# Fitting an antibody to a helix-turn-helix protein

A tryptophan, with its broad indole ring, sits in a loop of the site we are examining. The target is a helix-turn-helix domain-containing protein from Lactobacillales, and the binder is an antibody Fv.

Target sequence: MLVDLQRIKAERMVRGLTQEDMARKLGWHDRSSYSRREQGITPLGADELIRIAEILDCTNDMSLFFKLDVPKKEQ

Starting design: VH: EVQLVESGGGLVQPGGSLRLSCAASGYNFRLHSTHWVRQAPGKGLEWVGYNFLLLGATNYNEKFKGRFTISSDKSKNTAYLQMNSLRAEDTAVYYCSRLEKPNSFAYWGQGTLVTVSS VL: DIQMTQSPSSLSASVGDRVTITCRASQAIYNDLAWYQQKPGKAPKLLIYSASYLQTGVPSRFSGSGSGTDFTLTISSLQPEDFATYYCQESIYDSATFGQGTKVEIK

Modelled complex:
């Protein structure tokens, strides 16, 4: 099952949240740790995905974040 | 408050089986993975694996593949570690734990002792 | 598979000493490293996450540094309650590897 990192980015941006905002809401205090995961540099763990989905208020539709391939288009 | 309580440890013969339980409370159990970590007497910590109920995901330390099975009961907020074909080297305290920070084990149970002895 | 190697395996120190424990990963893990304290008969306690960030309730005499493959836990002035075994831990999504531990003993 492939995590759709571009969808995560899009949902964050639509809500006006910065990467720093996401790190703070996750309780990580380190923007670069969040940035590496959103960019795919560091693998995104299952627990991390669920915490992100909670912040984005998307836990009732986790299928939003799982896709094979998506067009290379950024929001 | 977040609590994890292991149970089911005891004495078992080599080749035997044992099922450990991890009862969770104080949080939404199905939205968090539950990890098992063991520690042989006088030795270090060794990650066993996890189950993630919402995602239907499991993963194991390759050392234990085929002998140990990690599962959860949706209705009881409980994770299980089923151990089969037990060997003397499986003697350890078994902890369950929950992640909080990026990939860090912030919550631990008290542990349950498994002794594999002939 | 990632291997975590701690150094030293044990050390003896006096109250008030500055103590340094190192941890080396077999491949780069950026800052995905945690430190734990464990006392006999107790579960491990998280001290440091993301290499350098102090967990809530942990005294400020504990600090962590490093990134990539080489990491350090420092206790600036050892207290009687700090005699314990310390573990580093890495996690590449959905898994974890612990170092073998460093026992800090009273001299």

The structures and binding effects here are computed, not measured, and may be mistaken. Numbering runs sequentially along each chain, and binder residues are labelled heavy or light. Each mutant is compared with the baseline, the best design so far.

## Heavy A to G at position 106

Q: What happens when heavy CDR-H3 loses a methyl group?

A: The mutant scores above the baseline and replaces it. Neither residue steadily touches the target. Heavy P102 gains contact with target G27, while light Y30 loses target I41. Glycine may let the loop settle differently, but the contacts offer no clear explanation.

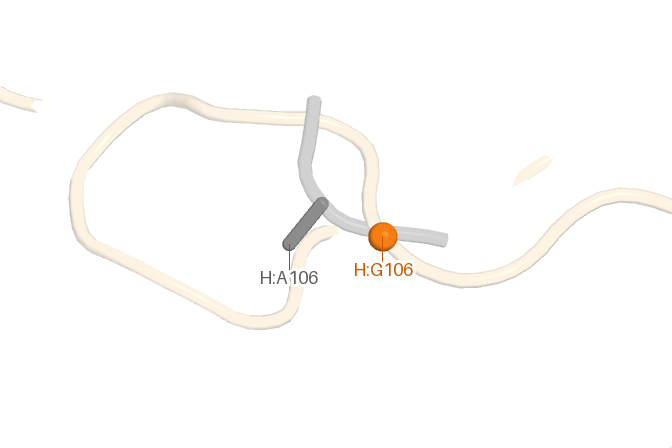
Heavy A to G at position 106 has no target residue near enough to draw; close-ups show old side chains gray, new ones orange and target residues blue. Throughout, dashed lines are the polar contacts of just the one model drawn; a bond that most other predictions lack is treated as absent in the text.

## Heavy A to M at position 57

Q: How does a longer side chain fare here in CDR-H2?

A: It is predicted to improve binding, and we keep it. Alanine made no lasting contact, whereas methionine reaches target A46, plausibly covering a small nonpolar surface on that helix.

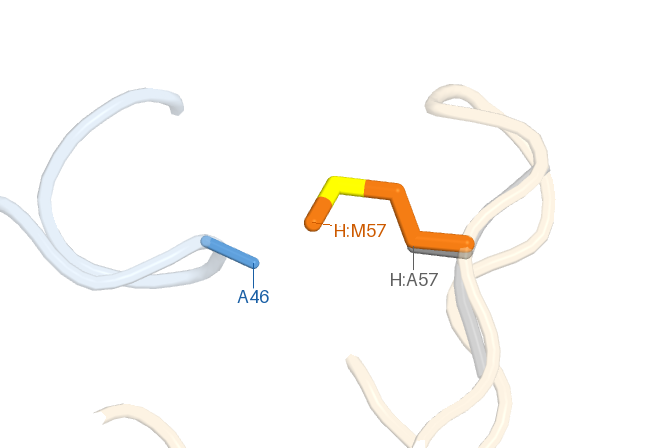
Heavy A to M at position 57 appears with target A46.

## Heavy P to D at position 102

Q: What does an acid do in place of this CDR-H3 proline?

A: The modelled interface deteriorates, so proline stays. Its ring lay against target G27 and W28, and aspartate holds neither. That loss may matter in this baseline, although contacts also appear elsewhere.

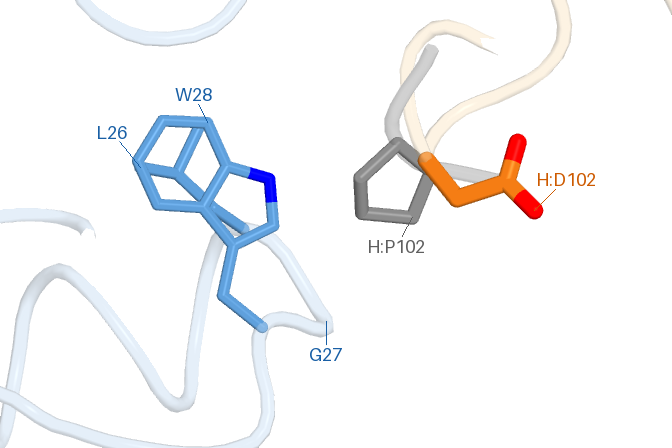
Heavy P to D at position 102 is shown with target L26, G27 and W28.

## Heavy S to R at position 33 and F to Y at position 52

Q: What if both side chains grow?

A: The mutant scores far below the baseline and is dropped. It cannot be placed reliably on the target. Heavy S33 had hydrogen-bonded to target D47, while heavy F52 rested against target A46, D47 and I50. Arginine complements an acid in charge but may be too bulky here. Either swap could be responsible.

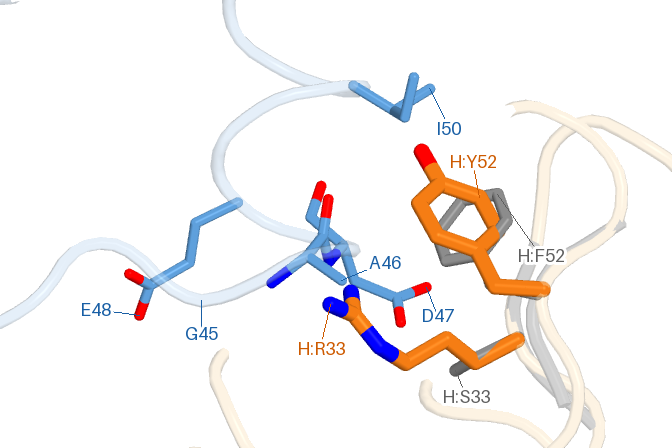
Heavy S to R at position 33 and F to Y at position 52 are overlaid on the earlier pose, beside target A46, D47 and I50.

## Light D to N at position 94

Q: What follows from turning this CDR-L3 acid into an amide?

A: The swap is expected to reduce affinity and is set aside. Asparagine keeps the hydrogen bond to target A46's backbone and adds packing against target G45 and A46, so the contacts do not explain the setback.

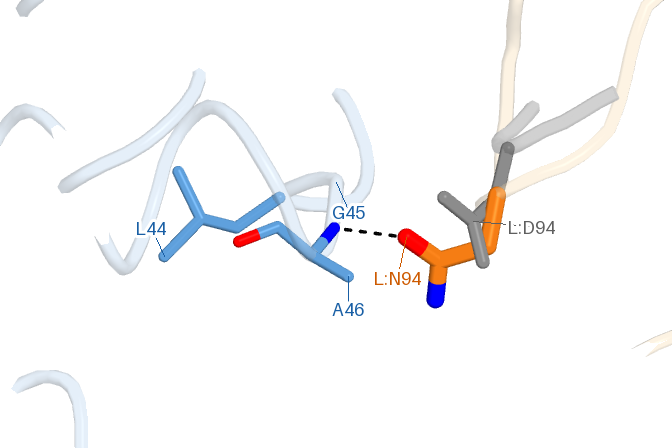
Light D to N at position 94 is drawn with target L44, G45 and A46.

## Light Y to P at position 93 and D to N at position 94

Q: How does that amide fare with a proline next door?

A: The modelled interface improves, and both swaps enter the baseline. Tyrosine touched only target P43; proline lies along target T42, P43 and G45. The backbone hydrogen bond from light 94 moves from target A46 to L44. Since asparagine alone scored lower, proline makes the difference, perhaps by shaping CDR-L3 to fit the target loop.

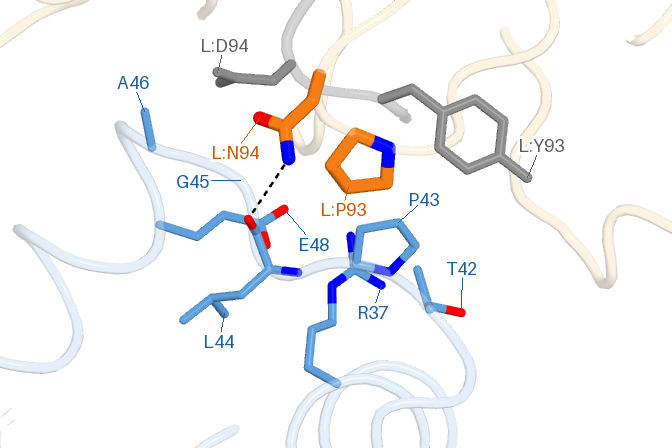
Light Y to P at position 93 and D to N at position 94 appear with the target stretch from T42 to A46.

## Heavy P to G at position 102

Q: What if this rigid residue becomes flexible?

A: The mutant scores about level with the baseline, which stands. Contact with target W28 disappears, while heavy N103 gains a hydrogen bond to target E48. The proline, which already lost target G27 in the current baseline, seems dispensable here.

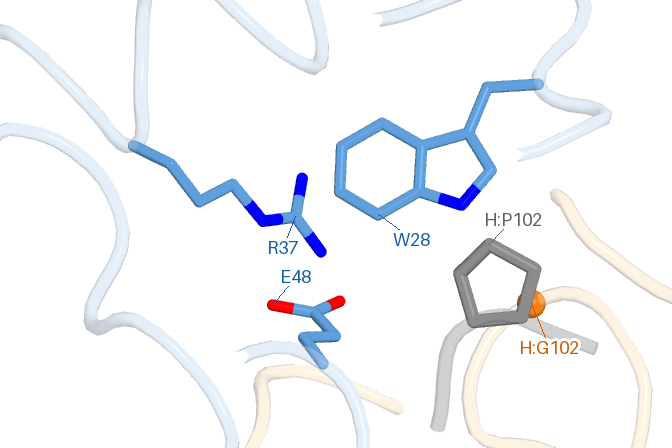
Heavy P to G at position 102 is shown with target W28, R37 and E48.

## Light N to I at position 94

Q: How does a hydrocarbon compare with the amide?

A: It is predicted to impair binding, so asparagine remains. Isoleucine leans on target P43, but its side chain cannot hydrogen-bond. The bond to target L44's backbone goes, and light P93 loses target G45. Exposed backbone here probably suits a polar partner.

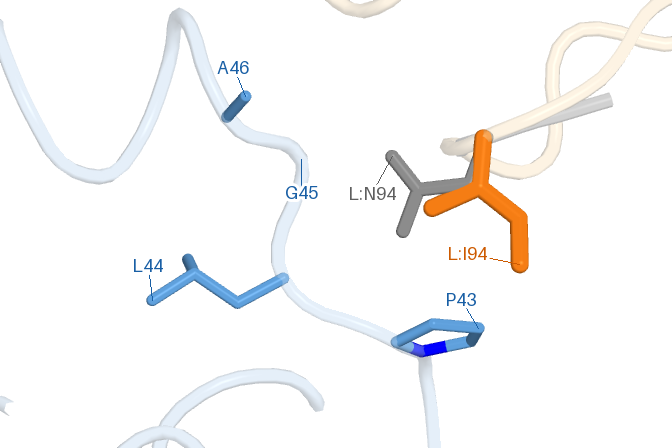
Light N to I at position 94 is drawn with target P43, L44, G45 and A46.

## Heavy L to D at position 31 and L to S at position 55

Q: What happens when both leucines turn polar?

A: The mutant falls far below the baseline and is discarded. Its position on the target becomes uncertain. Both leucines touched target I50, and heavy L55 also covered target A46 and F66. Polar replacements would likely cover this greasy patch poorly, though we cannot divide the blame.

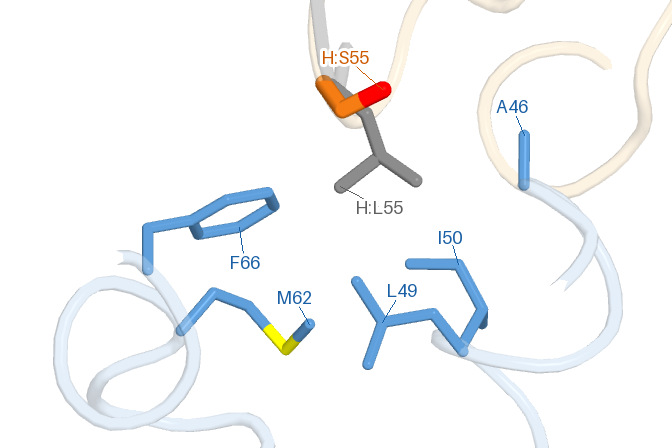
Heavy L to S at position 55 is overlaid on the earlier pose, near target A46, I50, M62 and F66.

## Heavy L to F at position 31 and P to L at position 102

Q: What do larger nonpolar residues bring?

A: Predicted binding is essentially unchanged, and neither swap is kept. Heavy L31 sat against target I50; phenylalanine only grazes target D47, I50 and E54. Heavy L102 meets target W28 as proline did. Both positions look tolerant, unless their effects cancel.

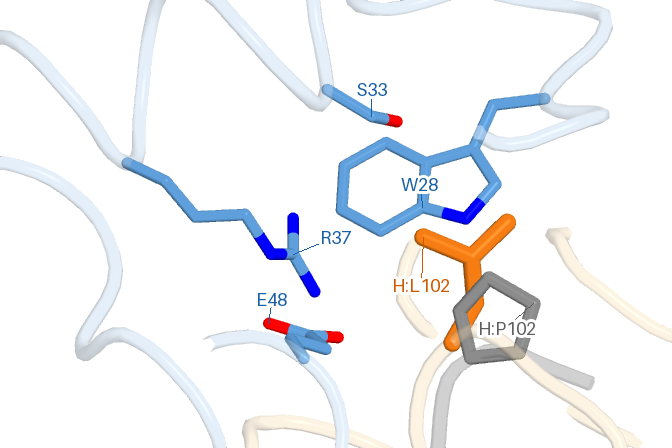
Heavy P to L at position 102 appears with target W28, S33, R37 and E48.

## Heavy F to Y at position 52 and light Y to R at position 49

Q: What comes of adding a hydroxyl and a positive charge?

A: The modelled interface deteriorates sharply, and the baseline stands. Heavy Y52 retains phenylalanine's contacts with target A46, D47 and I50. Light Y49, a framework residue, lay against target H29 and hydrogen-bonded to it; arginine merely brushes it. That loss is one suspect, but so is the hydroxyl, since both mutants carrying heavy Y52 fare badly.

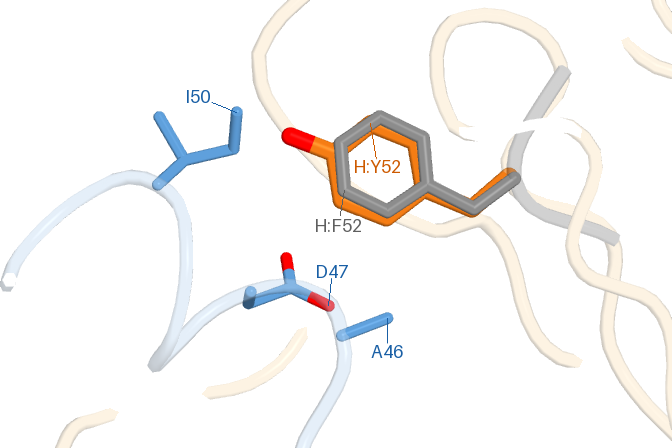
Heavy F to Y at position 52 is shown with target A46, D47 and I50.

## Heavy P to D at position 102, in the current baseline

Q: What does this swap do now that CDR-L3 has changed?

A: It scores about the same as the baseline and is not adopted. Aspartate only skims target W28 and H29, while heavy N103 gains a hydrogen bond to target E48. The earlier penalty evidently depended on context, perhaps because proline then also touched target G27.

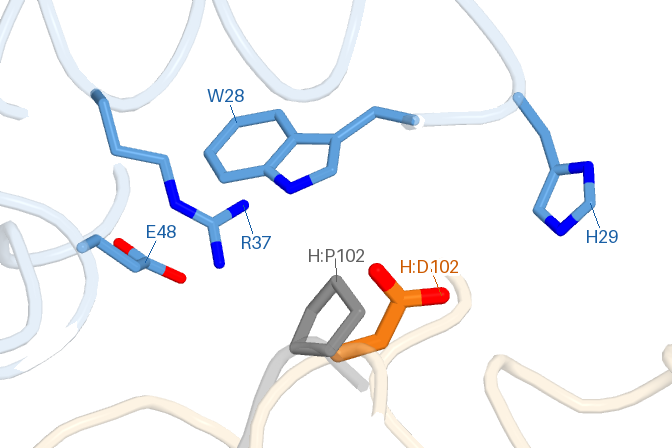
Heavy P to D at position 102 is drawn with target W28, H29, R37 and E48.

## Heavy F to I at position 52 and L to M at position 54

Q: What if these CDR-H2 residues change shape but stay nonpolar?

A: The pair is expected to enhance affinity and becomes the baseline. Isoleucine preserves contact with target A46, D47 and I50. Heavy L54 scarcely reached target I50, whereas methionine nestles against target I50, T59 and M62. Heavy L55 also gains target M62, and heavy Y50 takes over target A46 from heavy M57. Fuller coverage of the patch may explain the gain, but neither swap earns sole credit.

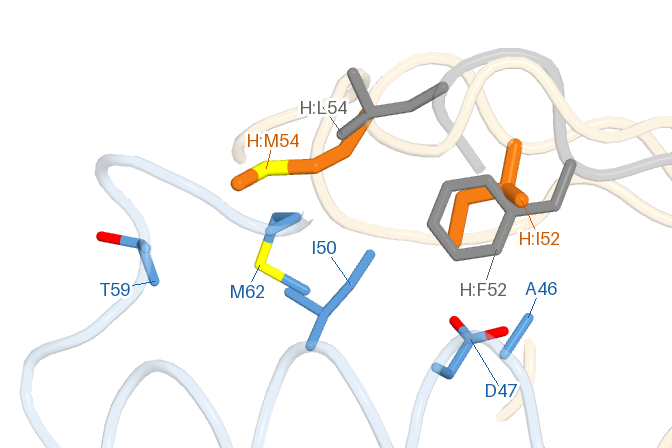
Heavy F to I at position 52 and L to M at position 54 appear with target A46, D47, I50, T59 and M62.

## Heavy S to K at position 33 and light Y to P at position 30

Q: How do a lysine and a proline fare in the CDR1 loops?

A: They score far below the baseline and are dropped. No dependable binding arrangement emerges. The serine had hydrogen-bonded to target D47, and the tyrosine lay against target R36 and I41. Long, basic residues at heavy 33 have accompanied large setbacks twice, suggesting crowding, but always alongside another swap.

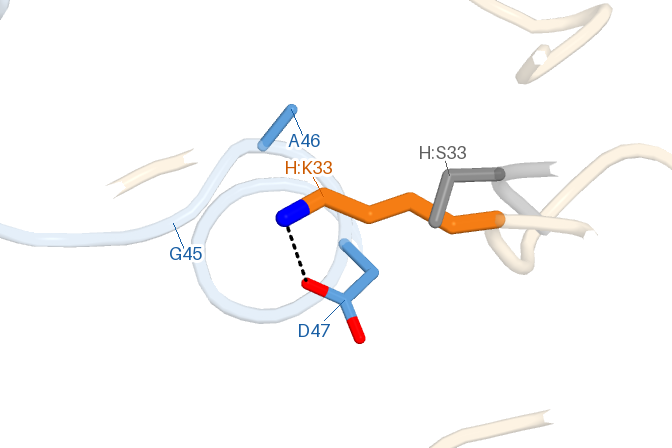
Heavy S to K at position 33 is shown with target G45, A46 and D47.

## Heavy L to F at position 31 and light D to K at position 32

Q: What happens when this phenylalanine accompanies a charge reversal?

A: The pair is predicted to impair binding severely and is not kept. Phenylalanine touches target I50 and E54 but lacks the leucine's backbone hydrogen bond to target R51. Light D32 sat loosely by target R36, R37 and T42; lysine touches T42 and brings positive charge close to R37. Repulsion is the likelier cause, since heavy F31 was tolerated in an earlier pairing.

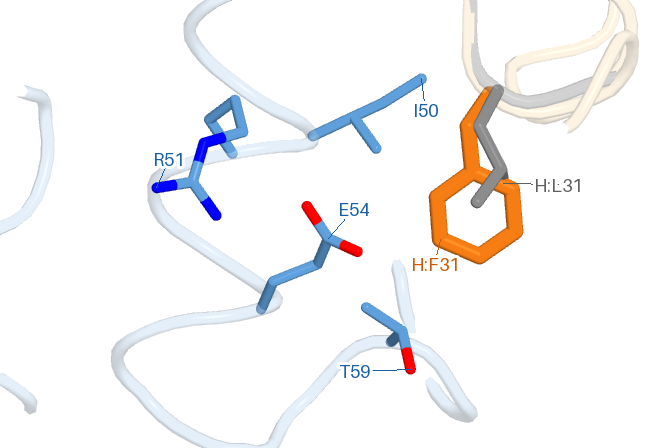
Heavy L to F at position 31 is drawn with target I50, R51, E54 and T59.

## What this target wants

The best design carries heavy I52, M54, M57 and G106 with light P93 and N94. It scores far above the start, and its interface is confidently modelled.

Final design: VH: EVQLVESGGGLVQPGGSLRLSCAASGYNFRLHSTHWVRQAPGKGLEWVGYNILMLGMTNYNEKFKGRFTISSDKSKNTAYLQMNSLRAEDTAVYYCSRLEKPNSFGYWGQGTLVTVSS VL: DIQMTQSPSSLSASVGDRVTITCRASQAIYNDLAWYQQKPGKAPKLLIYSASYLQTGVPSRFSGSGSGTDFTLTISSLQPEDFATYYCQESIPNSATFGQGTKVEIK

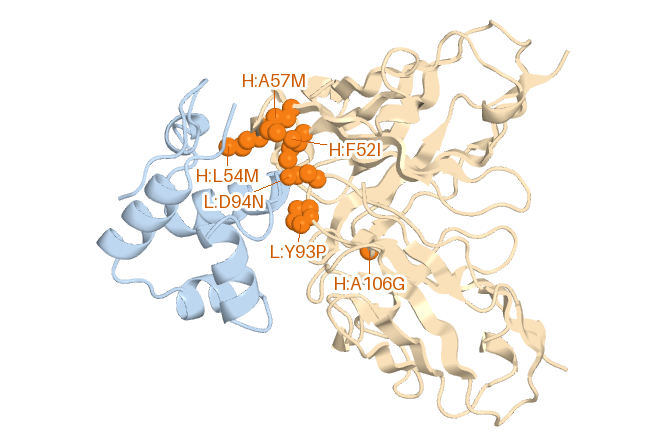
The final complex shows the target in pale blue, the binder in pale orange and side chains that differ from the start as orange spheres.

The predictions favor nonpolar side chains at heavy 31, 52, 54 and 55, covering the patch formed by target A46, I50, M62 and F66. They favor keeping a small hydrogen-bonding residue at heavy 33 for target D47. Along the target loop from T42 to G45, they favor proline at light 93, with a polar neighbor at light 94 to bond to the backbone. Light Y30 and Y49 supply aromatic contacts with target R36 and H29 respectively, while heavy 102, facing target W28, tolerates variety once CDR-L3 has changed.

With the caveat that these lessons come from paired swaps, the predictions favor avoiding long basic residues at heavy 33, polar replacements over the nonpolar patch, arginine at light 49, and positive charge at light 32 beside target R37.